# Editing a minibinder against a phage sugar epimerase

The target was dTDP-4-dehydrorhamnose 3,5-epimerase from Phapecoctavirus, possibly a single domain of the protein, and the binder was a helical miniprotein of 93 residues. All structures here were generated by a model, and all effects on binding were predicted from them rather than measured.

Target sequence: MKVEKTKIEGAVIIKPDVYKDDRGFFLETYNEQKYEDIIGRQTFVQDNMSKSNFGVLRGMHFQTNNPQGKLVRCVSGEVLDFAVDLRKDSPTYGAWDGVVLRARHHTQFWLPPGLAHGFIVLSMDAIFEYKCTTPYDPSSEQSLRWDDPDIGIDWGFDMIFDEDFKPILSTKDAMAKSFQQLRSEGVC

Starting design: MEELRRRYKRLADRLADEYRRSDDKNEALREAVREAIRFAAEELGEDPDEFGDYEEMADRIRDLEDDEKLELLLKALLYMGSLIAFRYRKRAR

Here is the predicted structure of the unmutated complex.
């Protein structure tokens, strides 16, 4: 199992061992004892799945109360996946990092509690799956602007030469607060 | 990075033009995707097999109409461009 550090303290990229033969493949997508040395002792209480079309951008999402640790992977297709460190006491507060999650590589991204998370679909569609350490809490759900200028996530969109290309966003994500606004409200 | 973007755009424009002129649209689509993958693999220092999903997509759509195939080719080229930019700049960080 290969583990890569990111620019965000405690957020890591995990590449599980995949066993392939003529019939297909097998992997463990989570194993508590093996993962404890990587992400610490975690209790995953909710698993979520979504399917999104090309150009859909979801994020940047977090919960203020009951912050979630997330172990994320792309089950079908490919996404660019990002995290932002919103933990006030973190040595990497305000930093971002990202990873390409391709289903055929089974790469995972571990986000400790207190990060904002988002992705953009770069395949025809993508099926995205993640395990959460706390349940969904709609009363504390918050969003950070995907294009916040102070955080400055590099989505790679300047290589896109289709003048009509724009990410597809929910209304909530399109109207998300800036980093400056979230800080002034004491949220992060 | 501006030079890389210009090189990729020239490649994408050429591949789209070659597709439009081709008598065999299915082969032209496969060749175009293969060339884009080769460009990305060289620029990123990655194995071309990292991009196998694009080749599978081209095969899945072989029975679509020519204009629908062109639309999908253009989407694949946009997708590859964004991936190149992300991976290229991530290495520089």
């Amino acid at each position: 199992m290969k583990v890569e550090k990111t620019k965000i303290e405690g957020a890591v990229i995990i590449k599980p061992d995949v066993y392939k033969d003529d019939r297909g493949f097998f992997l463990e997508t989570y194993n508590e004892q093996k993962y404890e040395d990587i992400i610490g002792r975690q209790t995953f209480v909710q698993d979520n799945m979504s399917k999104s079309n090309f150009g859909v951008l979801r994020g940047m999402h977090f919960q203020t109360n009951n912050p979630q640790g997330k172990l994320v992977r792309c089950v079908s297709g490919e996404v660019l996946d990002f995290a932002v460190d919103l933990r006030k006491d973190s040595p990497t507060y305000g930093a971002w990092d990202g990873v390409v999650l391709r289903a055929r590589h089974h790469t995972q991204f571990w986000l400790p509690p207190g990060l904002a998370h988002g992705f953009i679909v770069l395949s025809m569609d993508a099926i995205f799956e993640y395990k959460c350490t706390t349940p969904y809490d709609p009363s504390s759900e918050q969003s950070l602007r995907w294009d916040d200028p102070d955080i400055g996530i590099d989505w790679g969109f300047d290589m896109i030469f289709d003048e009509d290309f724009k990410p597809i966003l929910s209304t909530k994500d399109a109207m998300a607060k800036s980093f400056q606004q979230l800080r002034s409200e004491g949220v992060c | 990075m501006e030079e890389l973007r210009r090189r990729y755009k020239r490649l994408a424009d050429r591949l789209a033009d070659e597709y439009r002129r081709s008598d065999d649209k299915n082969e032209a689509l496969r060749e175009a995707v293969r060339e884009a993958i080769r460009f990305a693999a060289e620029e990123l220092g990655e194995d071309p097999d990292e991009f196998g999903d694009y080749e599978e997509m081209a095969d899945r759509i072989r029975d679509l109409e020519d204009d629908e195939k062109l639309e999908l080719l253009l989407k694949a080229l946009l997708y590859m461009g964004s991936l190149i930019a992300f991976r290229y700049r991530k290495r520089a960080r």

The starting design laid helix 4 across the target's strands and loops. Binder F86 rested on target L80, F82 and G98 to V100, binder Y79 on target F54, L122 and S123, and binder L78 on target I160 to D162. Helix 1 covered target M159 and F161, while helix 3 reached target R102, R104, H105 and M124. Every edit below refers to the binder, and each variant was compared with its parent, the best design up to that point.

1. Once R93Y was made, the predicted interaction with the target was severely undermined. R93, the last residue of the chain, had formed a salt bridge with target D97, hydrogen-bonded to the backbone of target W96 and lain against target K7 despite their like charges. The model could not place the variant reliably, perhaps because tyrosine offered no charge to pair with the aspartate.

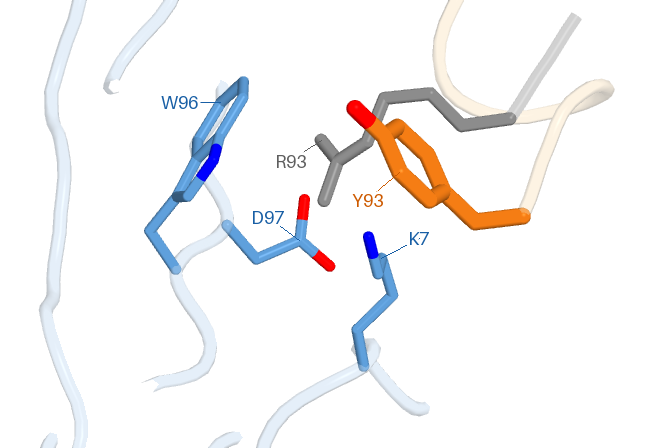
R93Y beside target K7, W96 and D97, with the old side chain in gray, the new one in orange and the target's residues in blue. Throughout, dashed lines are the polar contacts of just the one model drawn; the text follows the consensus of the predictions, so the two can differ.

2. Given R93N, the model expected greatly diminished binding. Again no dependable placement emerged. An aromatic ring and a small amide had both fallen short, which suggested that this terminal position needed arginine's charge, its reach or both. The starting design remained the parent.

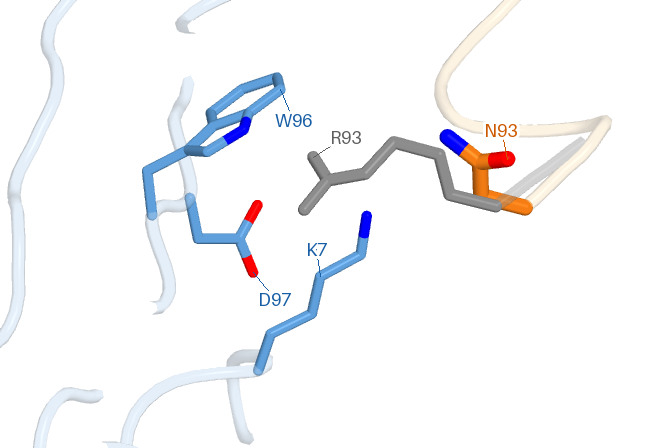
R93N with target K7, W96 and D97.

3. K9R/L78T was flagged as probably tighter than the parent. In helix 1, K9 had only leaned on target F161, whereas R9 hydrogen-bonded to the backbone of target D158 and M159, touched I160 and formed a salt bridge with D162. Arginine's guanidinium group is well suited to serving several acceptors at once. In helix 4, T78 kept the leucine's contact with target F161 and exchanged I160 and D162 for F165. Binder Y8 and A12 left target F161, while binder Y8 and Y79 gained target I160 and F157, respectively. The two edits' shares could not be separated, and both passed into the new parent.

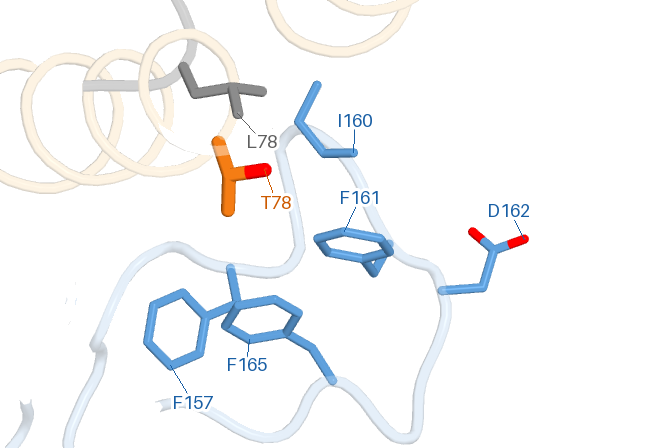
L78T among target F157, I160, F161, D162 and F165.

4. Following Y54W/R89Y, the modelled complex showed badly impaired binding. Y54 in helix 3 had hydrogen-bonded to the backbone of target L122, but tryptophan only grazed L122 and E78. R89 in helix 4 gave up its salt bridges with target D154 and D158, the tyrosine turning toward target K7 and W96. Binder R9 also lost its bridge to target D162. The new rings apparently did not repay the lost polar contacts, though either edit could have dominated.

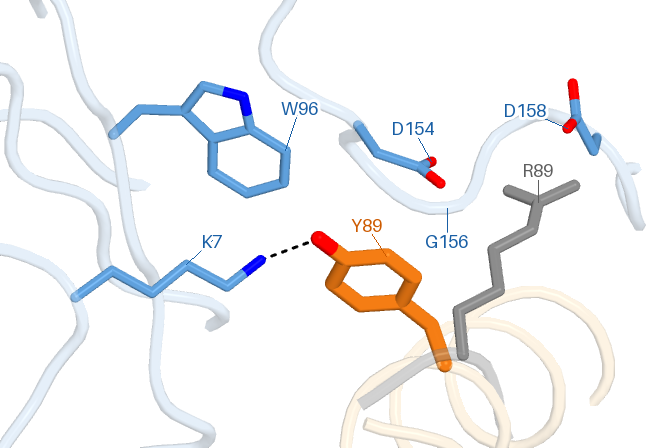
R89Y with target K7, W96, D154, G156 and D158.

5. Benchmarked against the parent, I84V/F86V ranked far lower for predicted binding. Both edits shrank nonpolar side chains in helix 4, where I84 had touched target M159 and F86 had covered target L80, F82 and G98 to V100. No trustworthy pose was found. Valine probably could not fill the space of a phenyl ring, but that edit was not tested alone.

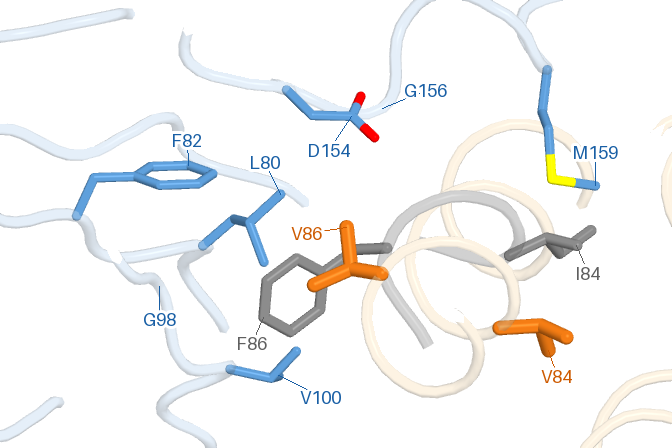
F86V and I84V near target L80, F82, G98, V100 and M159.

6. With T78L/S82W in place, the computed interaction was sharply weakened. T78 had sat against target F161 and F165, and the small S82, a turn further along helix 4, had tucked against target G156 and hydrogen-bonded to the backbone of W155. The variant could not be positioned with confidence. Leucine had occupied position 78 in the starting design, so crowding by tryptophan was a plausible, unproven cause.

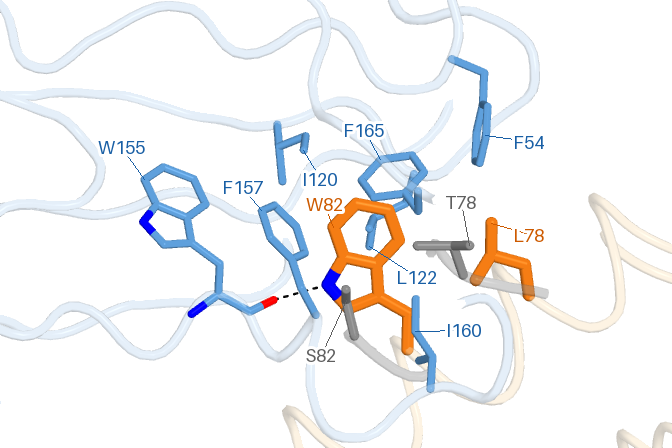
S82W and T78L with target residues including W155, F157, I160 and F165.

7. For D53Q/Y79L, the model expected improved binding. D53 in helix 3 had paired with target R104 but also sat near the like charge of target E78. Neutral glutamine gave up the salt bridge and hydrogen-bonded to E78 instead, still touching target S123. In helix 4, L79 kept the tyrosine's packing on target F54, I120, L122 and F165, while losing G55 and F157. Binder L74 and K75 picked up target F161 and F165, respectively. Relief of charge repulsion or an easier nonpolar fit could have explained the gain, and both edits were carried forward.

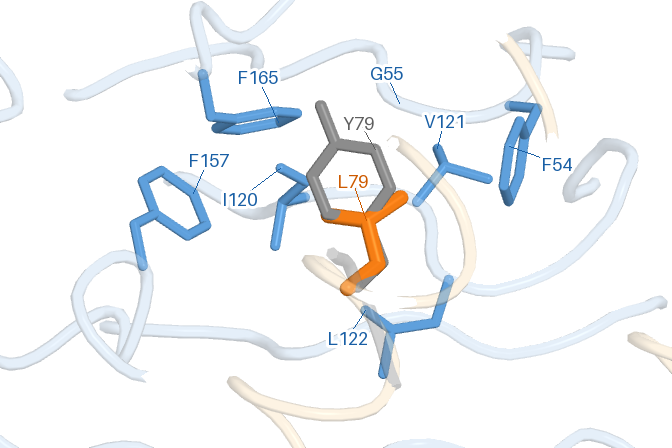
Y79L with target residues including F54, G55, I120, L122, F157 and F165.

8. K75L came out as probably tighter than the parent. This helix 4 lysine had lain against target F54 and F165, and leucine kept both while adding G55. A nonpolar side chain likely suited these rings better, since shielding a charged amine from water is costly. Binder R9 also traded its backbone hydrogen bond at target I160 for bonds at M159 and F161, while binder L74 and L79 lost some packing. The variant became the parent.

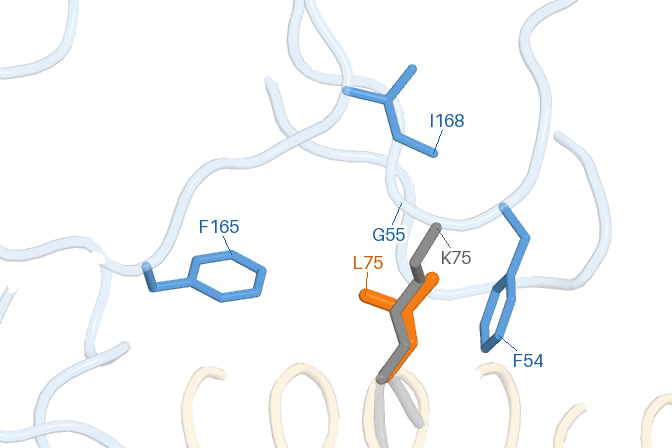
K75L with target F54, G55, F165 and I168.

9. After Q53D, predicted binding was heavily impaired. Restoring the aspartate removed the amide that had hydrogen-bonded to target E78, and no reliable pose remained. Renewed repulsion between the carboxylates was a likely reason. Earlier parents had accommodated D53, so the size of the penalty probably depended on the leucines since introduced at binder positions 75 and 79.

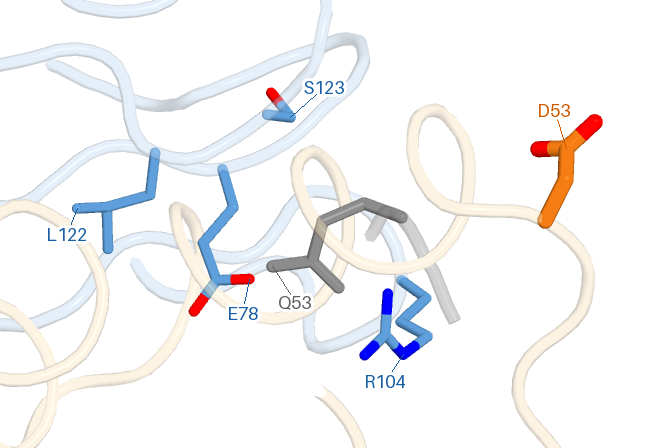
Q53D laid onto the parent's pose, with target E78, R104, L122 and S123.

10. Set against the parent, Y8K/L77I ranked much lower for computed binding. Y8 in helix 1 had covered target M159 and I160, while L77 in helix 4 had only brushed I160. The model settled on no convincing arrangement. Lysine may have been a poor cover for that nonpolar patch, though isoleucine, which branches near the backbone, could also have disturbed its helix.

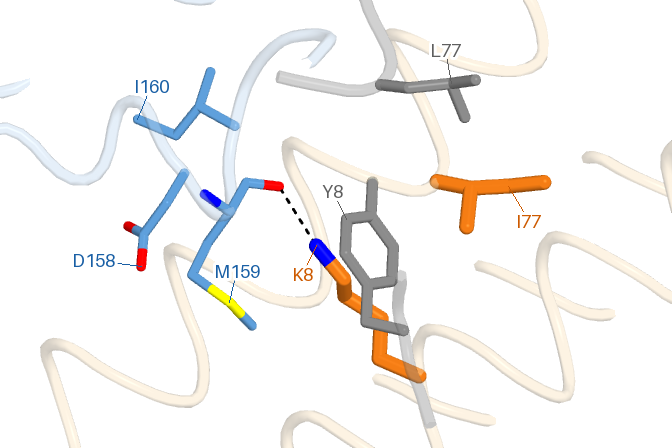
Y8K and L77I near target D158, M159 and I160.

11. Once F86Y/R89H was introduced, the predicted interaction was weakened. Y86 kept most of the phenylalanine's contacts but lost target F82, perhaps because its hydroxyl fitted poorly in a nonpolar site. H89 touched target W96 and hydrogen-bonded to D154, without the arginine's salt bridges to D154 and D158. Binder R9 lost its backbone bonds to target M159 and F161. This variant could not tell which edit mattered more.

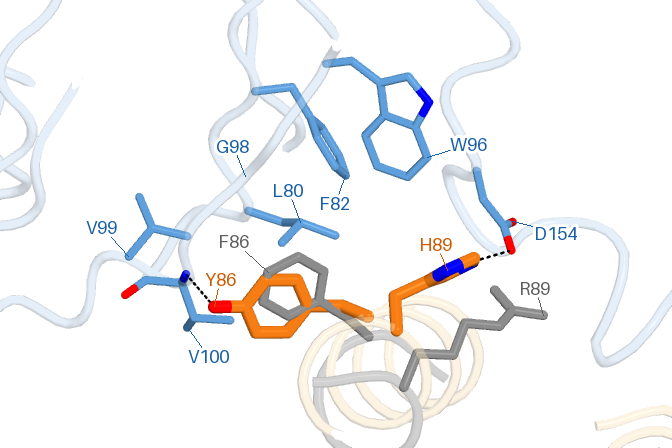
F86Y and R89H with target L80, F82, W96, G98, V99, V100 and D154.

12. Given R5K, the model expected essentially unaltered binding. Like arginine, the lysine in helix 1 lay along target D158 and M159 and formed a salt bridge with D158. Either long, positive side chain seemed sufficient, and the parent kept R5.

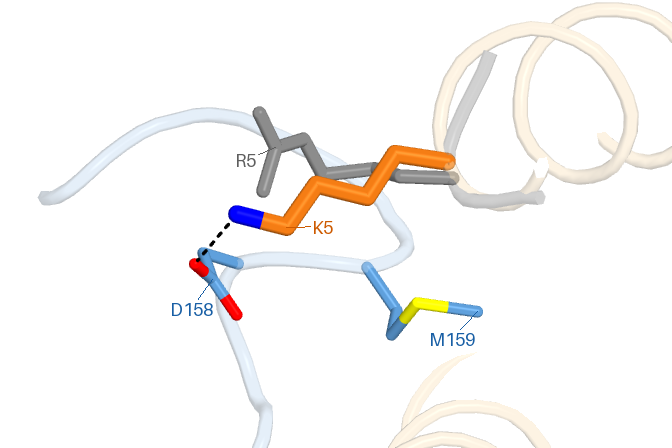
R5K beside target D158 and M159.

13. Y8E/R60I was flagged as probably much looser than the parent. Y8 had shielded target M159 and I160, and R60 in helix 3 had rested on target M124. The variant could not be confidently placed. Glutamate may have been repelled by nearby target D158. Both variants with a charge at binder position 8 had now fared badly, hinting at a need for the ring, although each carried another edit.

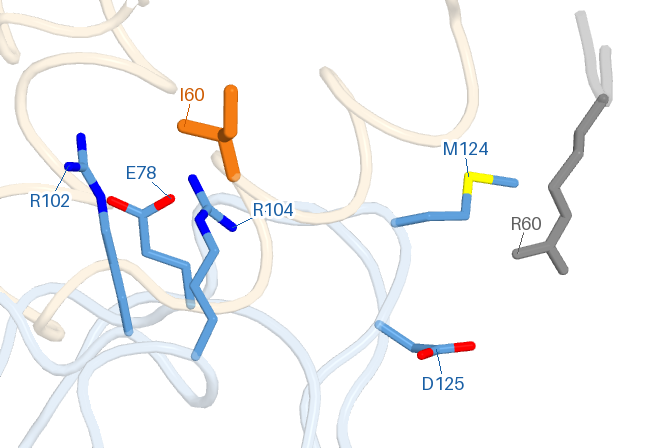
R60I laid onto the parent's pose, with target E78, R102, R104, M124 and D125.

14. Following M57I, the complex showed poorer modelled binding. Isoleucine touched target F54 and M124 just as methionine had, but binder Q53, a turn away in helix 3, lost its hydrogen bond to target E78 and its contact with S123. Binder R9 also lost its bond to target F161. The stiffer, branched side chain may have shifted the helix, making the cost indirect.

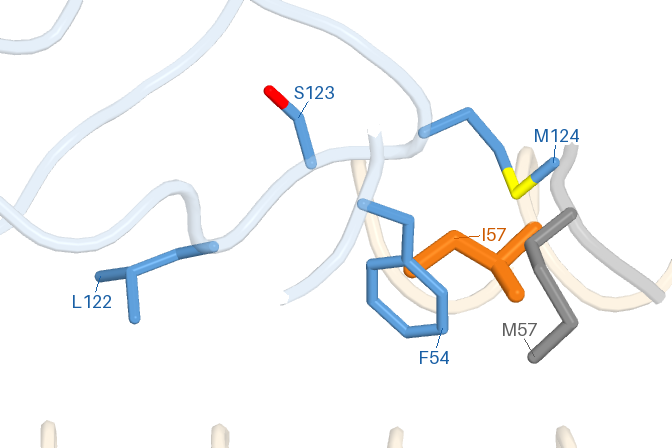
M57I with target F54, L122, S123 and M124.

15. Compared with the parent, R9H ranked lower for predicted binding. Histidine hydrogen-bonded to the backbone of target M159 and I160, but lost the arginine's bonds to D158 and F161 and its salt bridge with D162. Shorter and mostly neutral, it presumably could not span this stretch of the target or balance its charge.

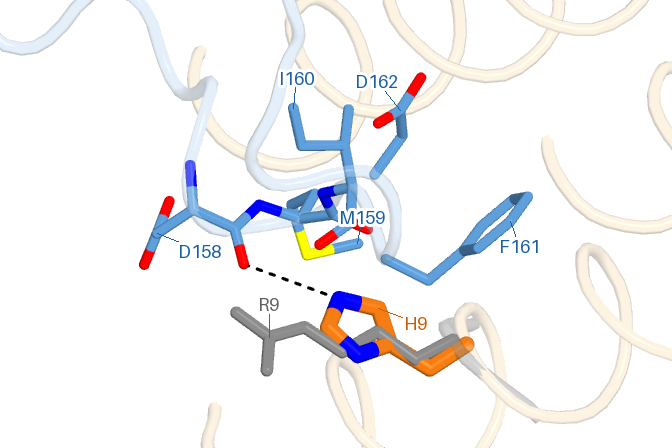
R9H with target D158, M159, I160, F161 and D162.

16. With L4I/R89H made, the computed interaction stayed about as in the parent. Position 4 in helix 1 hardly reached target M159 with either side chain. H89 lay on target W96 and gave up the salt bridges to D154 and D158. Those bridges therefore looked dispensable, unless L4I compensated unseen. That cast suspicion on F86Y in variant 11 without proving it responsible. Neither edit was kept.

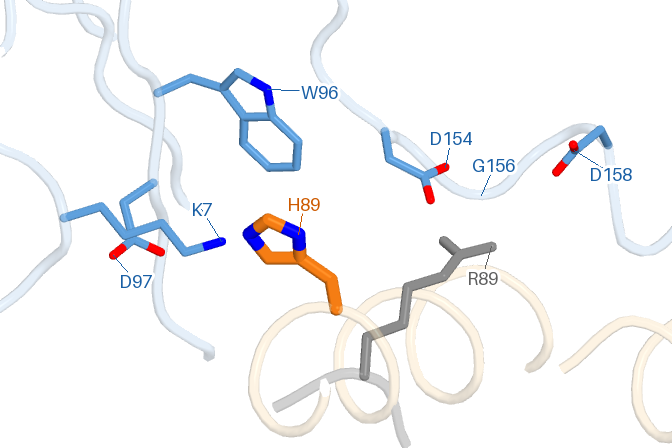
R89H with target residues including W96, D154, G156 and D158.

17. For R60K/L83D, the model expected strongly diminished binding. K60 kept the arginine's contact with target M124. In helix 4, L83 had packed on target V100 and L122, whereas aspartate left V100 and formed a salt bridge with target R102. Binder Q53 also lost its hydrogen bond to target E78. Putting a carboxylate against nonpolar surface probably cost more than the bridge returned, although a role for R60K could not be excluded.

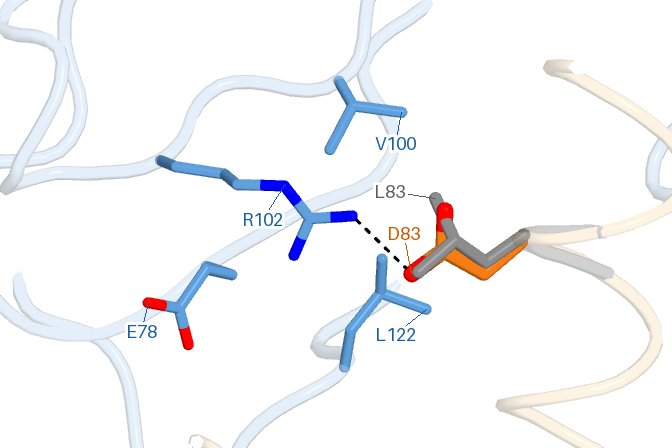
L83D with target E78, V100, R102 and L122.

18. M1L/F51W was judged probably looser than the parent. The N-terminal M1 had only skimmed target M159, and leucine made no lasting contact. F51 in helix 3 had been at the fringe of target R102 and R104, and tryptophan just reached R102. Such marginal contacts did not explain the decline.

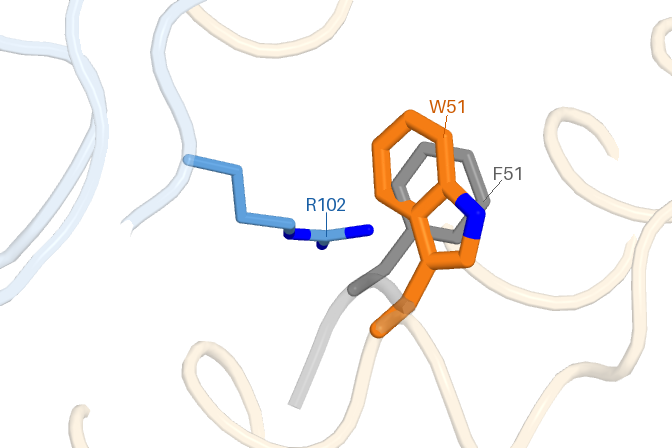
F51W near target R102.

The best design overall was variant 8, which carried K9R/D53Q/K75L/L78T/Y79L. It had a confidently modelled interface and was predicted to bind far better than the starting design.

Final design: MEELRRRYRRLADRLADEYRRSDDKNEALREAVREAIRFAAEELGEDPDEFGQYEEMADRIRDLEDDEKLELLLLALTLMGSLIAFRYRKRAR

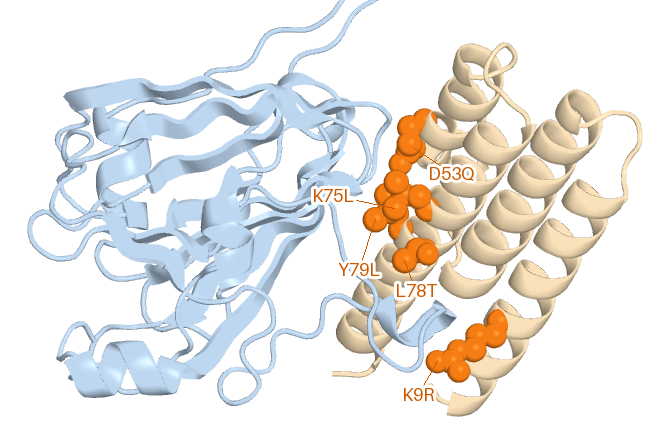
The whole final complex, with the target in pale blue, the binder in pale orange and the side chains that differ from the start as orange spheres.

The predictions favored a nonpolar face on helix 4. Binder L75 and L79 covered the patch around target F54, L83 lay on target V100 and L122, and F86 rested on target L80, F82 and G98 to V100. Binder T78 sat against target F161 and F165, and the small S82 against target G156. Outside that helix, the preferred design kept Y8 on target M159 and I160, and the flexible M57 on target F54 and M124. Of these preferences, only those at 57 and 75 rested on single edits.

Around this core, the predictions favored specific polar partners: arginine at binder position 9 for the target's backbone and D162, arginine at 93 for target D97, and neutral glutamine at 53 for target E78. Position 5 accepted lysine, and 89 appeared to tolerate histidine. The changes to avoid were an acid at 53, isoleucine at 57, histidine at 9 and the neutral replacements tried at 93. With less certainty, since they came from paired edits, the predictions also disfavored charges at 8 or 83, bulk at 82, and a smaller or more polar side chain at 86.